# Side-chain changes in a minibinder against a Cladophialophora ABM domain protein

The surface that the binder covers on this ABM domain-containing protein from Cladophialophora consists of an exposed strand edge and the helices beside it. The 90-residue binder lays its second strand along that edge and its first helix against the neighbouring surface. Every structure and outcome described here is a model's prediction, not an experimental result.

Target sequence: MSKALQIPHEGITFHVTYKIDPSNVDKFIEALRPAWEATCNMPECIYFDVFHFSSEPGTFRITEVWNRDMEWIEENHVAKDHYQRYRNAIGSIVLKREFEILDRLQKWSIVKKGYLEGSVKTKDEL

Starting binder: MEPAPPVEFTRPDSLDAKKLKELIVLVRMALRMLRSGQENDLTFRKGGGFSISVNVDPDDDDDDAEERTKRNRQEAIDFLERALEELEKQ

The two are predicted to dock like this:
Amino acid sequence: MSKALQIPHEGITFHVTYKIDPSNVDKFIEALRPAWEATCNMPECIYFDVFHFSSEPGTFRITEVWNRDMEWIEENHVAKDHYQRYRNAIGSIVLKREFEILDRLQKWSIVKKGYLEGSVKTKDEL
Amino acid sequence: MEPAPPVEFTRPDSLDAKKLKELIVLVRMALRMLRSGQENDLTFRKGGGFSISVNVDPDDDDDDAEERTKRNRQEAIDFLERALEELEKQ
Repeated sequence: MSKALQIPHEGITFHVTYKIDPSNVDKFIEALRPAWEATCNMPECIYFDVFHFSSEPGTFRITEVWNRDMEWIEENHVAKDHYQRYRNAIGSIVLKREFEILDRLQKWSIVKKGYLEGSVKTKDEL
Repeated sequence: MEPAPPVEFTRPDSLDAKKLKELIVLVRMALRMLRSGQENDLTFRKGGGFSISVNVDPDDDDDDAEERTKRNRQEAIDFLERALEELEKQ
């Protein structure tokens, strides 16, 4: 009998780690902004957050949670013009990109009411 | 001294239809990003034994480093295209 844990089939998490020379951090952030805007306007991306490694300047992690499978994401996000423009904008300054791709165990998830206070406003916020 | 190949591709021990589909999509994503001609060091890891690591940087930073990077990039693309063809036959 293999592993008993049931894996939900309704979503993919990406953890994407970027290694960038610290002198290019501002350029990276400006290139990220339109990609962030396009992705946040996609209802299929249900969580997006950006982290910086304080002990490793220029290393960022972006966490994305999607309520679609990998094939949908490749065809409807990665293959689209907004992502291609993003790749073009960062291609000369990113030293390494590492994608970690995870199935979400949704029943263990929790988000507290105040998590987004002072950050991005969703379309549902009024 | 043989240089490391530009692509390291790790498969899971077993492939069901779902894992096969996910692997095919992962290879397509890697090809798309590699064909852009801009990023030289990419890694994709998915649990269950999937990984694709692509590094097309040259071993040395000498006068022909740019030409070797181009050659390494084409070698990586050719490898992944062949892998994709084989996966899609299953």

Each round changes the incumbent, the best design so far.

## 1. L26->W and F44->M

Binder L26, in the first helix, touches target M70 and I101, while F44, in the strand, touches target F99. Relative to the incumbent, the variant is predicted to reduce binding greatly, and it is dropped. Both new residues keep those partners, but the helix loses contacts with target M70, E71 and V78, perhaps because the bulky tryptophan displaces it.

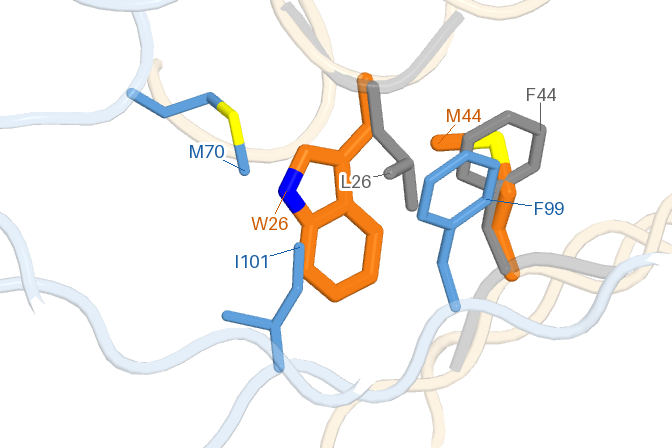
L26->W and F44->M beside target M70, F99 and I101, with old side chains gray, new ones orange and target residues blue. These views use one predicted model apiece and draw its polar contacts as dashes; the text goes by what most predictions agree on, which may be fewer bonds.

## 2. K18->S and E22->F

In the binder's helix, K18 grazes target H9 and D103, and E22 touches M70 near the like-charged D103. The variant is predicted to be on par with the incumbent, which stays. S18 makes no lasting contact. F22 reaches target M70 and I101, but binder L26 and K46 leave M70, suggesting that contacts are merely traded.

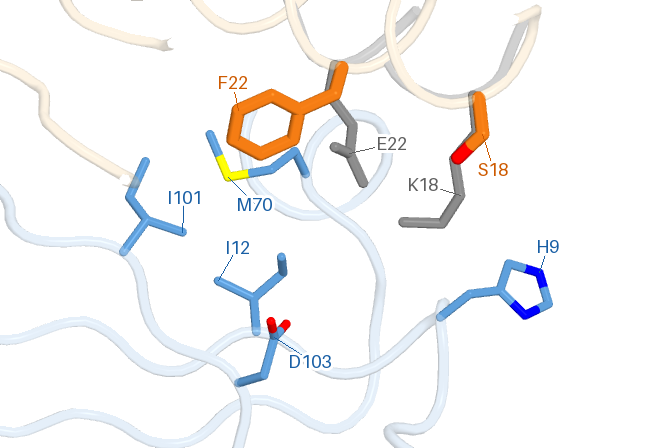
E22->F and K18->S with target H9, I12, M70, I101 and D103.

## 3. K21->E, V25->R and R45->Q

Binder K21 forms a salt bridge with target E71, and V25 rests against M70, E71 and E74. Binder R45 bridges target E98 and E100 while its backbone bonds to F99 and I101. There is reason to expect far weaker binding, and the changes are discarded. The binder cannot be placed reliably. Lost charge pairs and crowding at position 25 are both plausible causes.

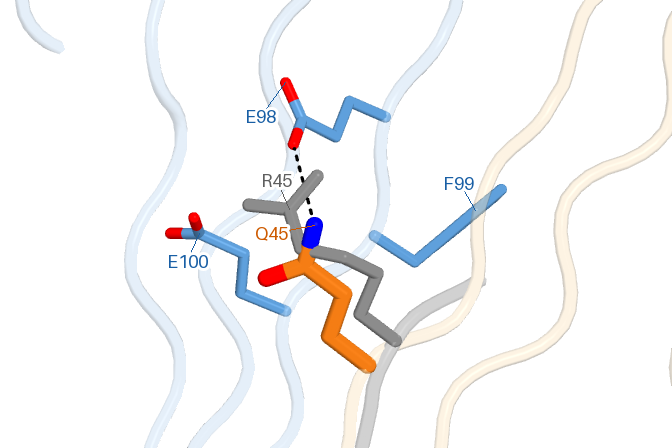
R45->Q with target E98, F99 and E100.

## 4. R32->E and K46->R

Binder R32, in the helix, bridges target E74 and touches V78, A79 and R87. Binder K46, in the strand, touches target M70 and I101 and bridges D103. The predicted effect is to improve binding, and this variant becomes the incumbent.

E32 hydrogen-bonds to target Q84 and bridges R87, while binder R28 takes over E74. R46 keeps I101 and D103. Placing an acid beside target R87 probably relieves repulsion, although neither change is tested alone.

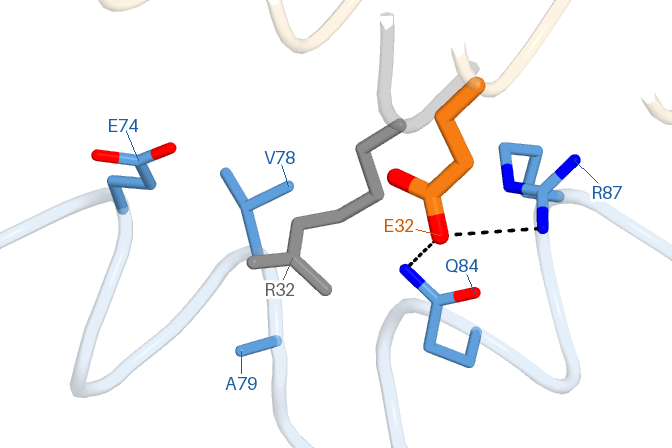
R32->E with target E74, V78, A79, Q84 and R87.

## 5. L26->K and R45->L

Binder L26 now touches target I101, and R45 bridges E100 while pairing with the target's backbone. The variant is predicted to be a far poorer binder and is rejected. No dependable bound arrangement emerges. Lysine puts a charge in a nonpolar site and leucine removes one from an acidic site, so either could be responsible.

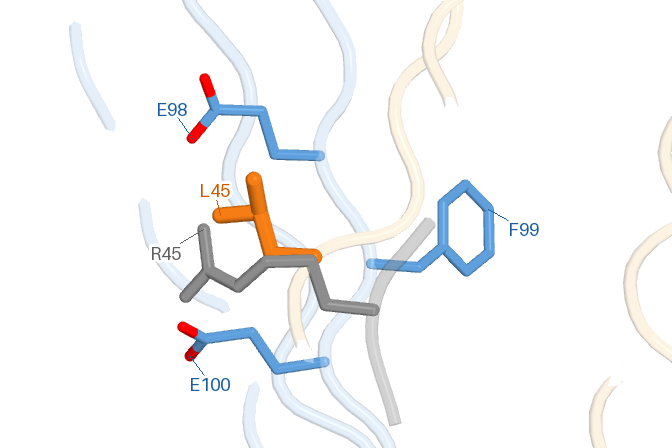
R45->L with target E98, F99 and E100.

## 6. D41->N and R45->K

Binder D41, in the strand, lies against target K96 and bonds to the backbone of R97, while R45 bridges E100. Binding is expected to be weaker, so the incumbent stands. N41 preserves the contacts of D41, K45 shifts the salt bridge to target E98, and binder E22 leaves I101. These modest differences do not clearly explain the loss.

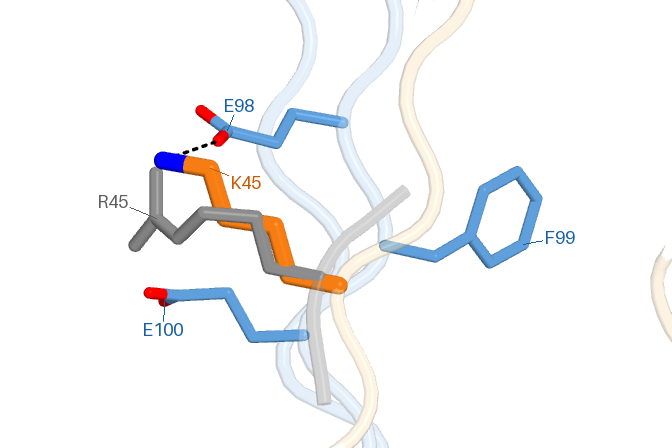
R45->K with target E98, F99 and E100.

## 7. Q38->L, T43->I and R45->K

Binder Q38, in a loop, touches target G91. Binder T43 touches target E98 and bonds to the backbone of R97 and F99, and R45 bridges E100. The variant is predicted to do essentially nothing to binding and is not kept. L38 stays on target G91, I43 adds K96, and K45 bridges E98. The backbone pairing survives, which may explain the tolerance.

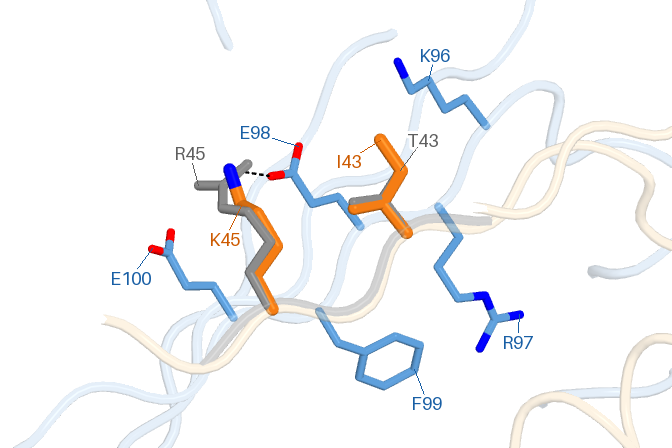
R45->K and T43->I along target K96 to E100.

## 8. K18->S, V25->K and E39->L

Binder K18 now bonds to the backbone of target G11, and V25 touches M70, E71 and E74. Binder E39, in the loop, bridges target R97 and touches G91 and V94. The prediction is a much poorer binder, which is set aside. S18 and L39 lose steady contact, and K25 retains only target E71. Since K18->S was tolerated in round 2, the other changes are likelier causes.

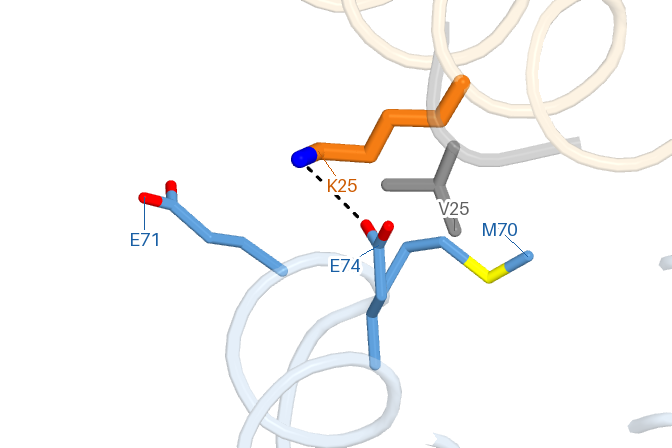
V25->K with target M70, E71 and E74.

## 9. V25->H, M29->F and M33->D

Along the binder's helix, V25 touches target M70, E71 and E74, M29 touches V78 and F99, and M33 touches R97 and F99. There is reason to expect weaker binding, and the incumbent remains. D33 bridges target R87 and R97, but neither it nor F29 reaches F99, and both H25 and binder R28 lose E74. The new charge pairs apparently cannot make up for these losses.

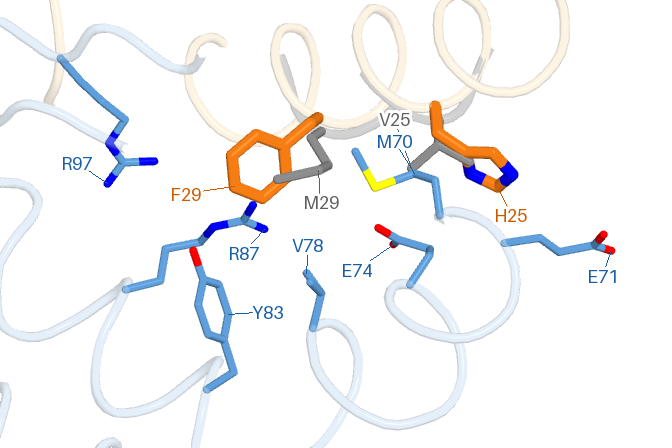
M29->F and V25->H with target M70, E71, E74, V78, Y83, R87 and R97.

## 10. Q38->L, L42->A and G48->D

Binder Q38 touches target G91, L42 in the strand only brushes R97, and G48 in the following loop has no steady partner. The variant is predicted to improve binding and becomes the incumbent.

L38 keeps target G91, binder A42 and F44 contact R97, and E39 adds a bridge to R87 as E32 withdraws from it. D48 sits near the like-charged target D103. The small alanine may let the strand settle closer, but no change is isolated, and Q38->L came with no net gain in round 7.

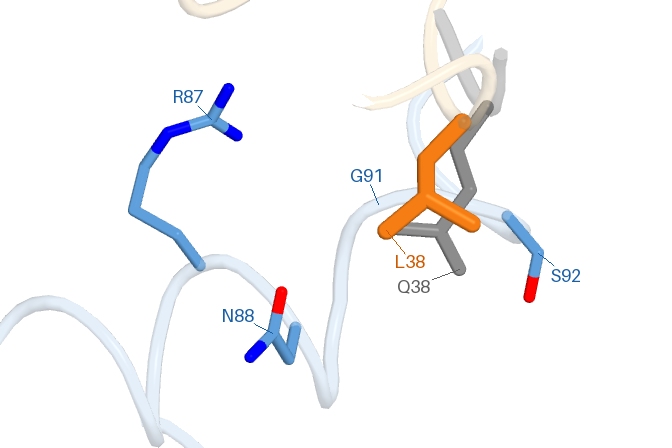
Q38->L with target R87, N88, G91 and S92.

## 11. M1->G and D41->R

Binder M1 makes no steady target contact, while D41 touches target K96 and bonds to the backbone of R97. The variant is predicted to match the incumbent and is not adopted. G1 remains uninvolved, and R41 keeps both contacts despite sharing the charge of K96. The backbone may matter more than charge here.

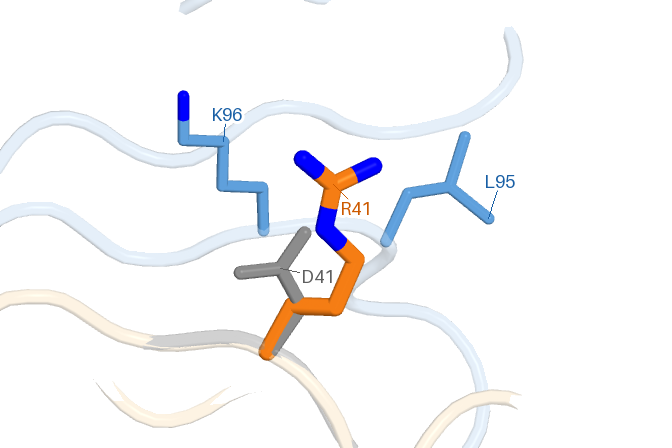
D41->R with target L95 and K96.

## 12. E32->T and E39->W

Binder E32 now only grazes target Q84, whereas E39 bridges R87 and R97 and touches G91 and V94. Binding is expected to be much weaker, and both changes are dropped. T32 brushes target R87. W39 lies against R87, I90, V94 and R97 but cannot pair with the arginines' charge, which is the likelier cause.

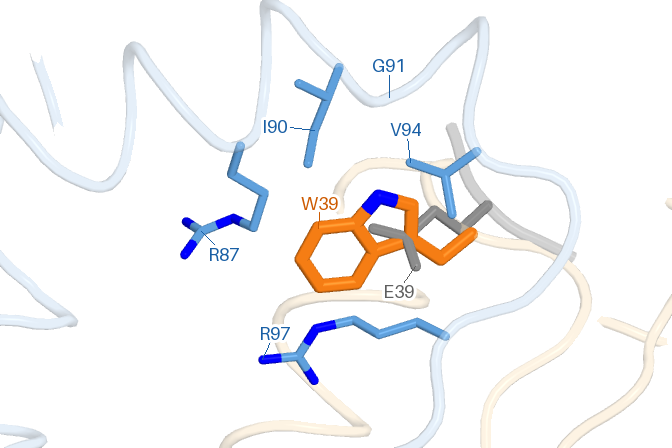
E39->W with target R87, I90, G91, V94 and R97.

## 13. M29->S and L38->H

Binder M29 touches target F99, and L38 touches G91. The predicted effect is to reduce binding, so the incumbent holds. H38 keeps its partner, but S29 makes no steady contact. Serine is probably too short and polar to cover the aromatic ring.

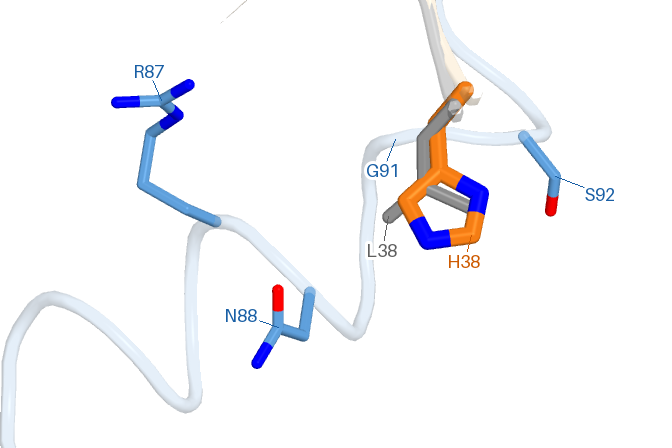
L38->H with target R87, N88, G91 and S92.

## 14. L38->H, E39->Q and T43->V

Binder L38 touches target G91, E39 bridges R87 and R97, and T43 pairs with the backbone of R97 and F99. The variant is predicted to be a far poorer binder and is discarded. H38 adds target N88, and V43 adds E98 without losing the pairing, but Q39 keeps only V94. Glutamine is nearly glutamate's shape, which points to the missing charge.

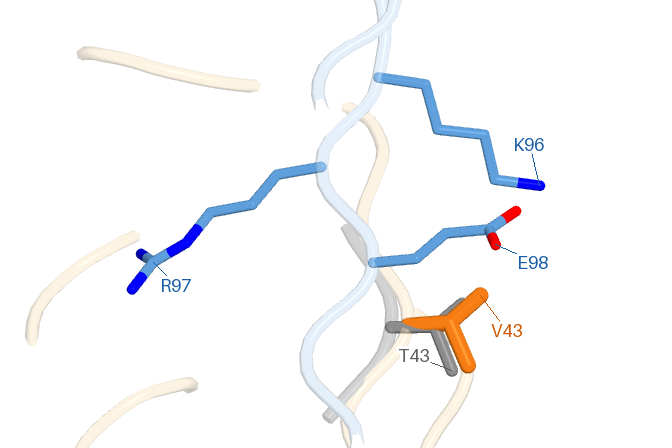
T43->V with target K96, R97 and E98.

## 15. E39->R and D41->E

Binder E39 bridges target R87 and R97, while D41 touches K96 and pairs with the backbone of R97. There is reason to expect far weaker binding, and neither change is kept. R39 touches only target V94, bonding to its backbone. E41 still meets K96 and R97, although no longer backbone to backbone. Reversing the charge beside the target's arginines probably disturbs both loop and strand.

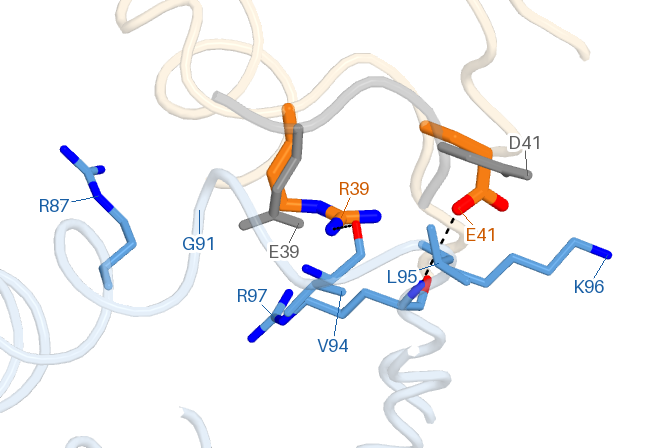
E39->R and D41->E with target R87, G91 and V94 to R97.

## 16. D41->N, T43->I and R45->K

Binder D41, T43 and R45 bond to the target strand's backbone, with D41 also touching K96 and R45 bridging E100. Predicted binding is essentially unchanged, and the incumbent stays. The pairing persists, K45 bridges target E98, and I43 touches K96 and E98. Isoleucine may offset the loss seen in round 6, though the incumbent has also changed since then.

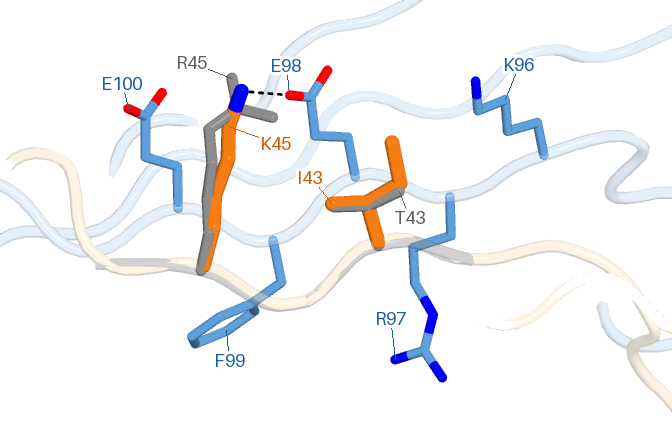
R45->K and T43->I along target K96 to E100.

## 17. T43->I, R45->K and E88->K

Binder T43 and R45 pair with the target's backbone, and R45 bridges E100. Binder E88, in the second helix, has no steady partner. The variant is predicted to be on par with the incumbent and is not retained. I43 again touches target K96 and E98, K45 touches E100 without a salt bridge, and K88 stays uninvolved. The gain and loss may cancel.

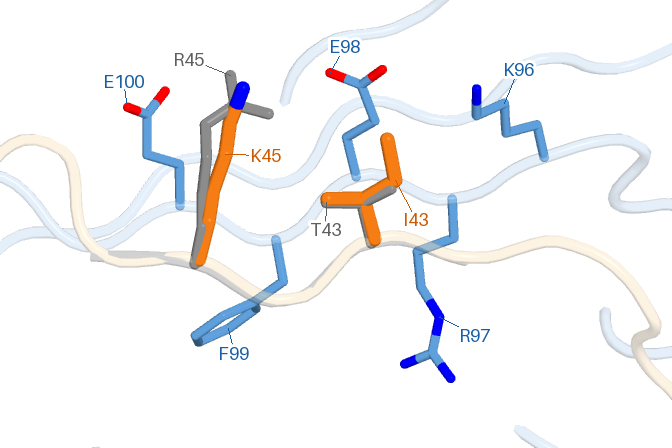
R45->K and T43->I beside target K96 to E100.

## 18. E22->I and M29->R

Binder E22 touches target M70 and I101, and M29 touches F99. Binding is expected to be much weaker, and the variant is rejected. I22 only skims target I12, M70 and I101. R29 keeps F99 and bridges E74, but approaches the like-charged R97, while binder R28 loses E74. The new arginine may simply take its neighbour's partner while adding repulsion.

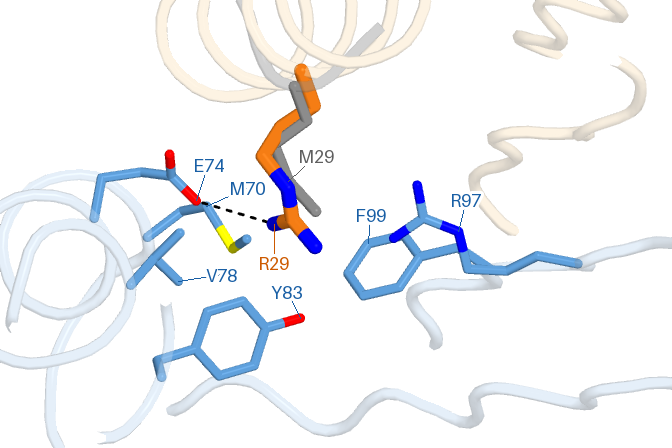
M29->R with target M70, E74, V78, Y83, R97 and F99.

## The resulting design

The best design comes from round 10 and carries R32->E, K46->R, Q38->L, L42->A and G48->D. It is predicted to bind far better than the starting design, with a confidently modelled interface.

Final binder: MEPAPPVEFTRPDSLDAKKLKELIVLVRMALEMLRSGLENDATFRRGDGFSISVNVDPDDDDDDAEERTKRNRQEAIDFLERALEELEKQ

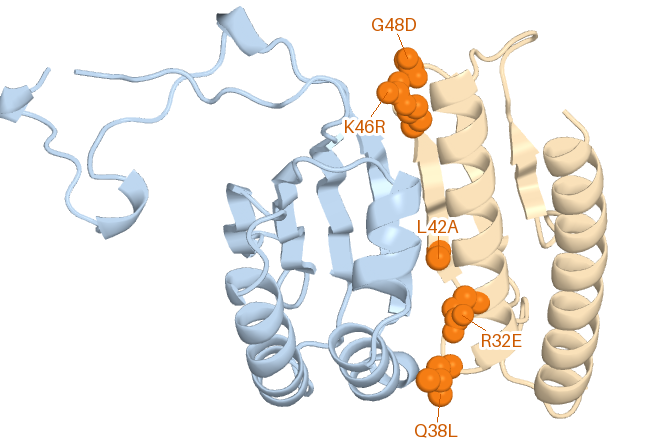
The final complex, with the target pale blue, the binder pale orange and the changed side chains as orange spheres.

## What the predictions favor

Because changes always come in groups, the preferences at individual positions are inferences. The predictions favor a binder strand that pairs with the backbone of target R97, F99 and I101. Binder positions 41 and 43 tolerate some variety while that pairing holds. Basic residues at 45 and 46 suit target E98, E100 and D103, and the best design has a small alanine at 42.

The clearest preference is for glutamate at binder position 39, between target R87 and R97. Every variant replacing it, whether with leucine, tryptophan, glutamine or arginine, is predicted to bind far more weakly.

In the binder's helix, the predictions favor moderately sized nonpolar residues: V25 against target M70, E71 and E74, L26 against F99 and I101, and M29 against F99, with R28 bridging E74 nearby. They disfavor rings or positive charges at 25, 26 and 29, a short polar residue at 29, uncharged residues at 45, and positive charge facing the target's arginines.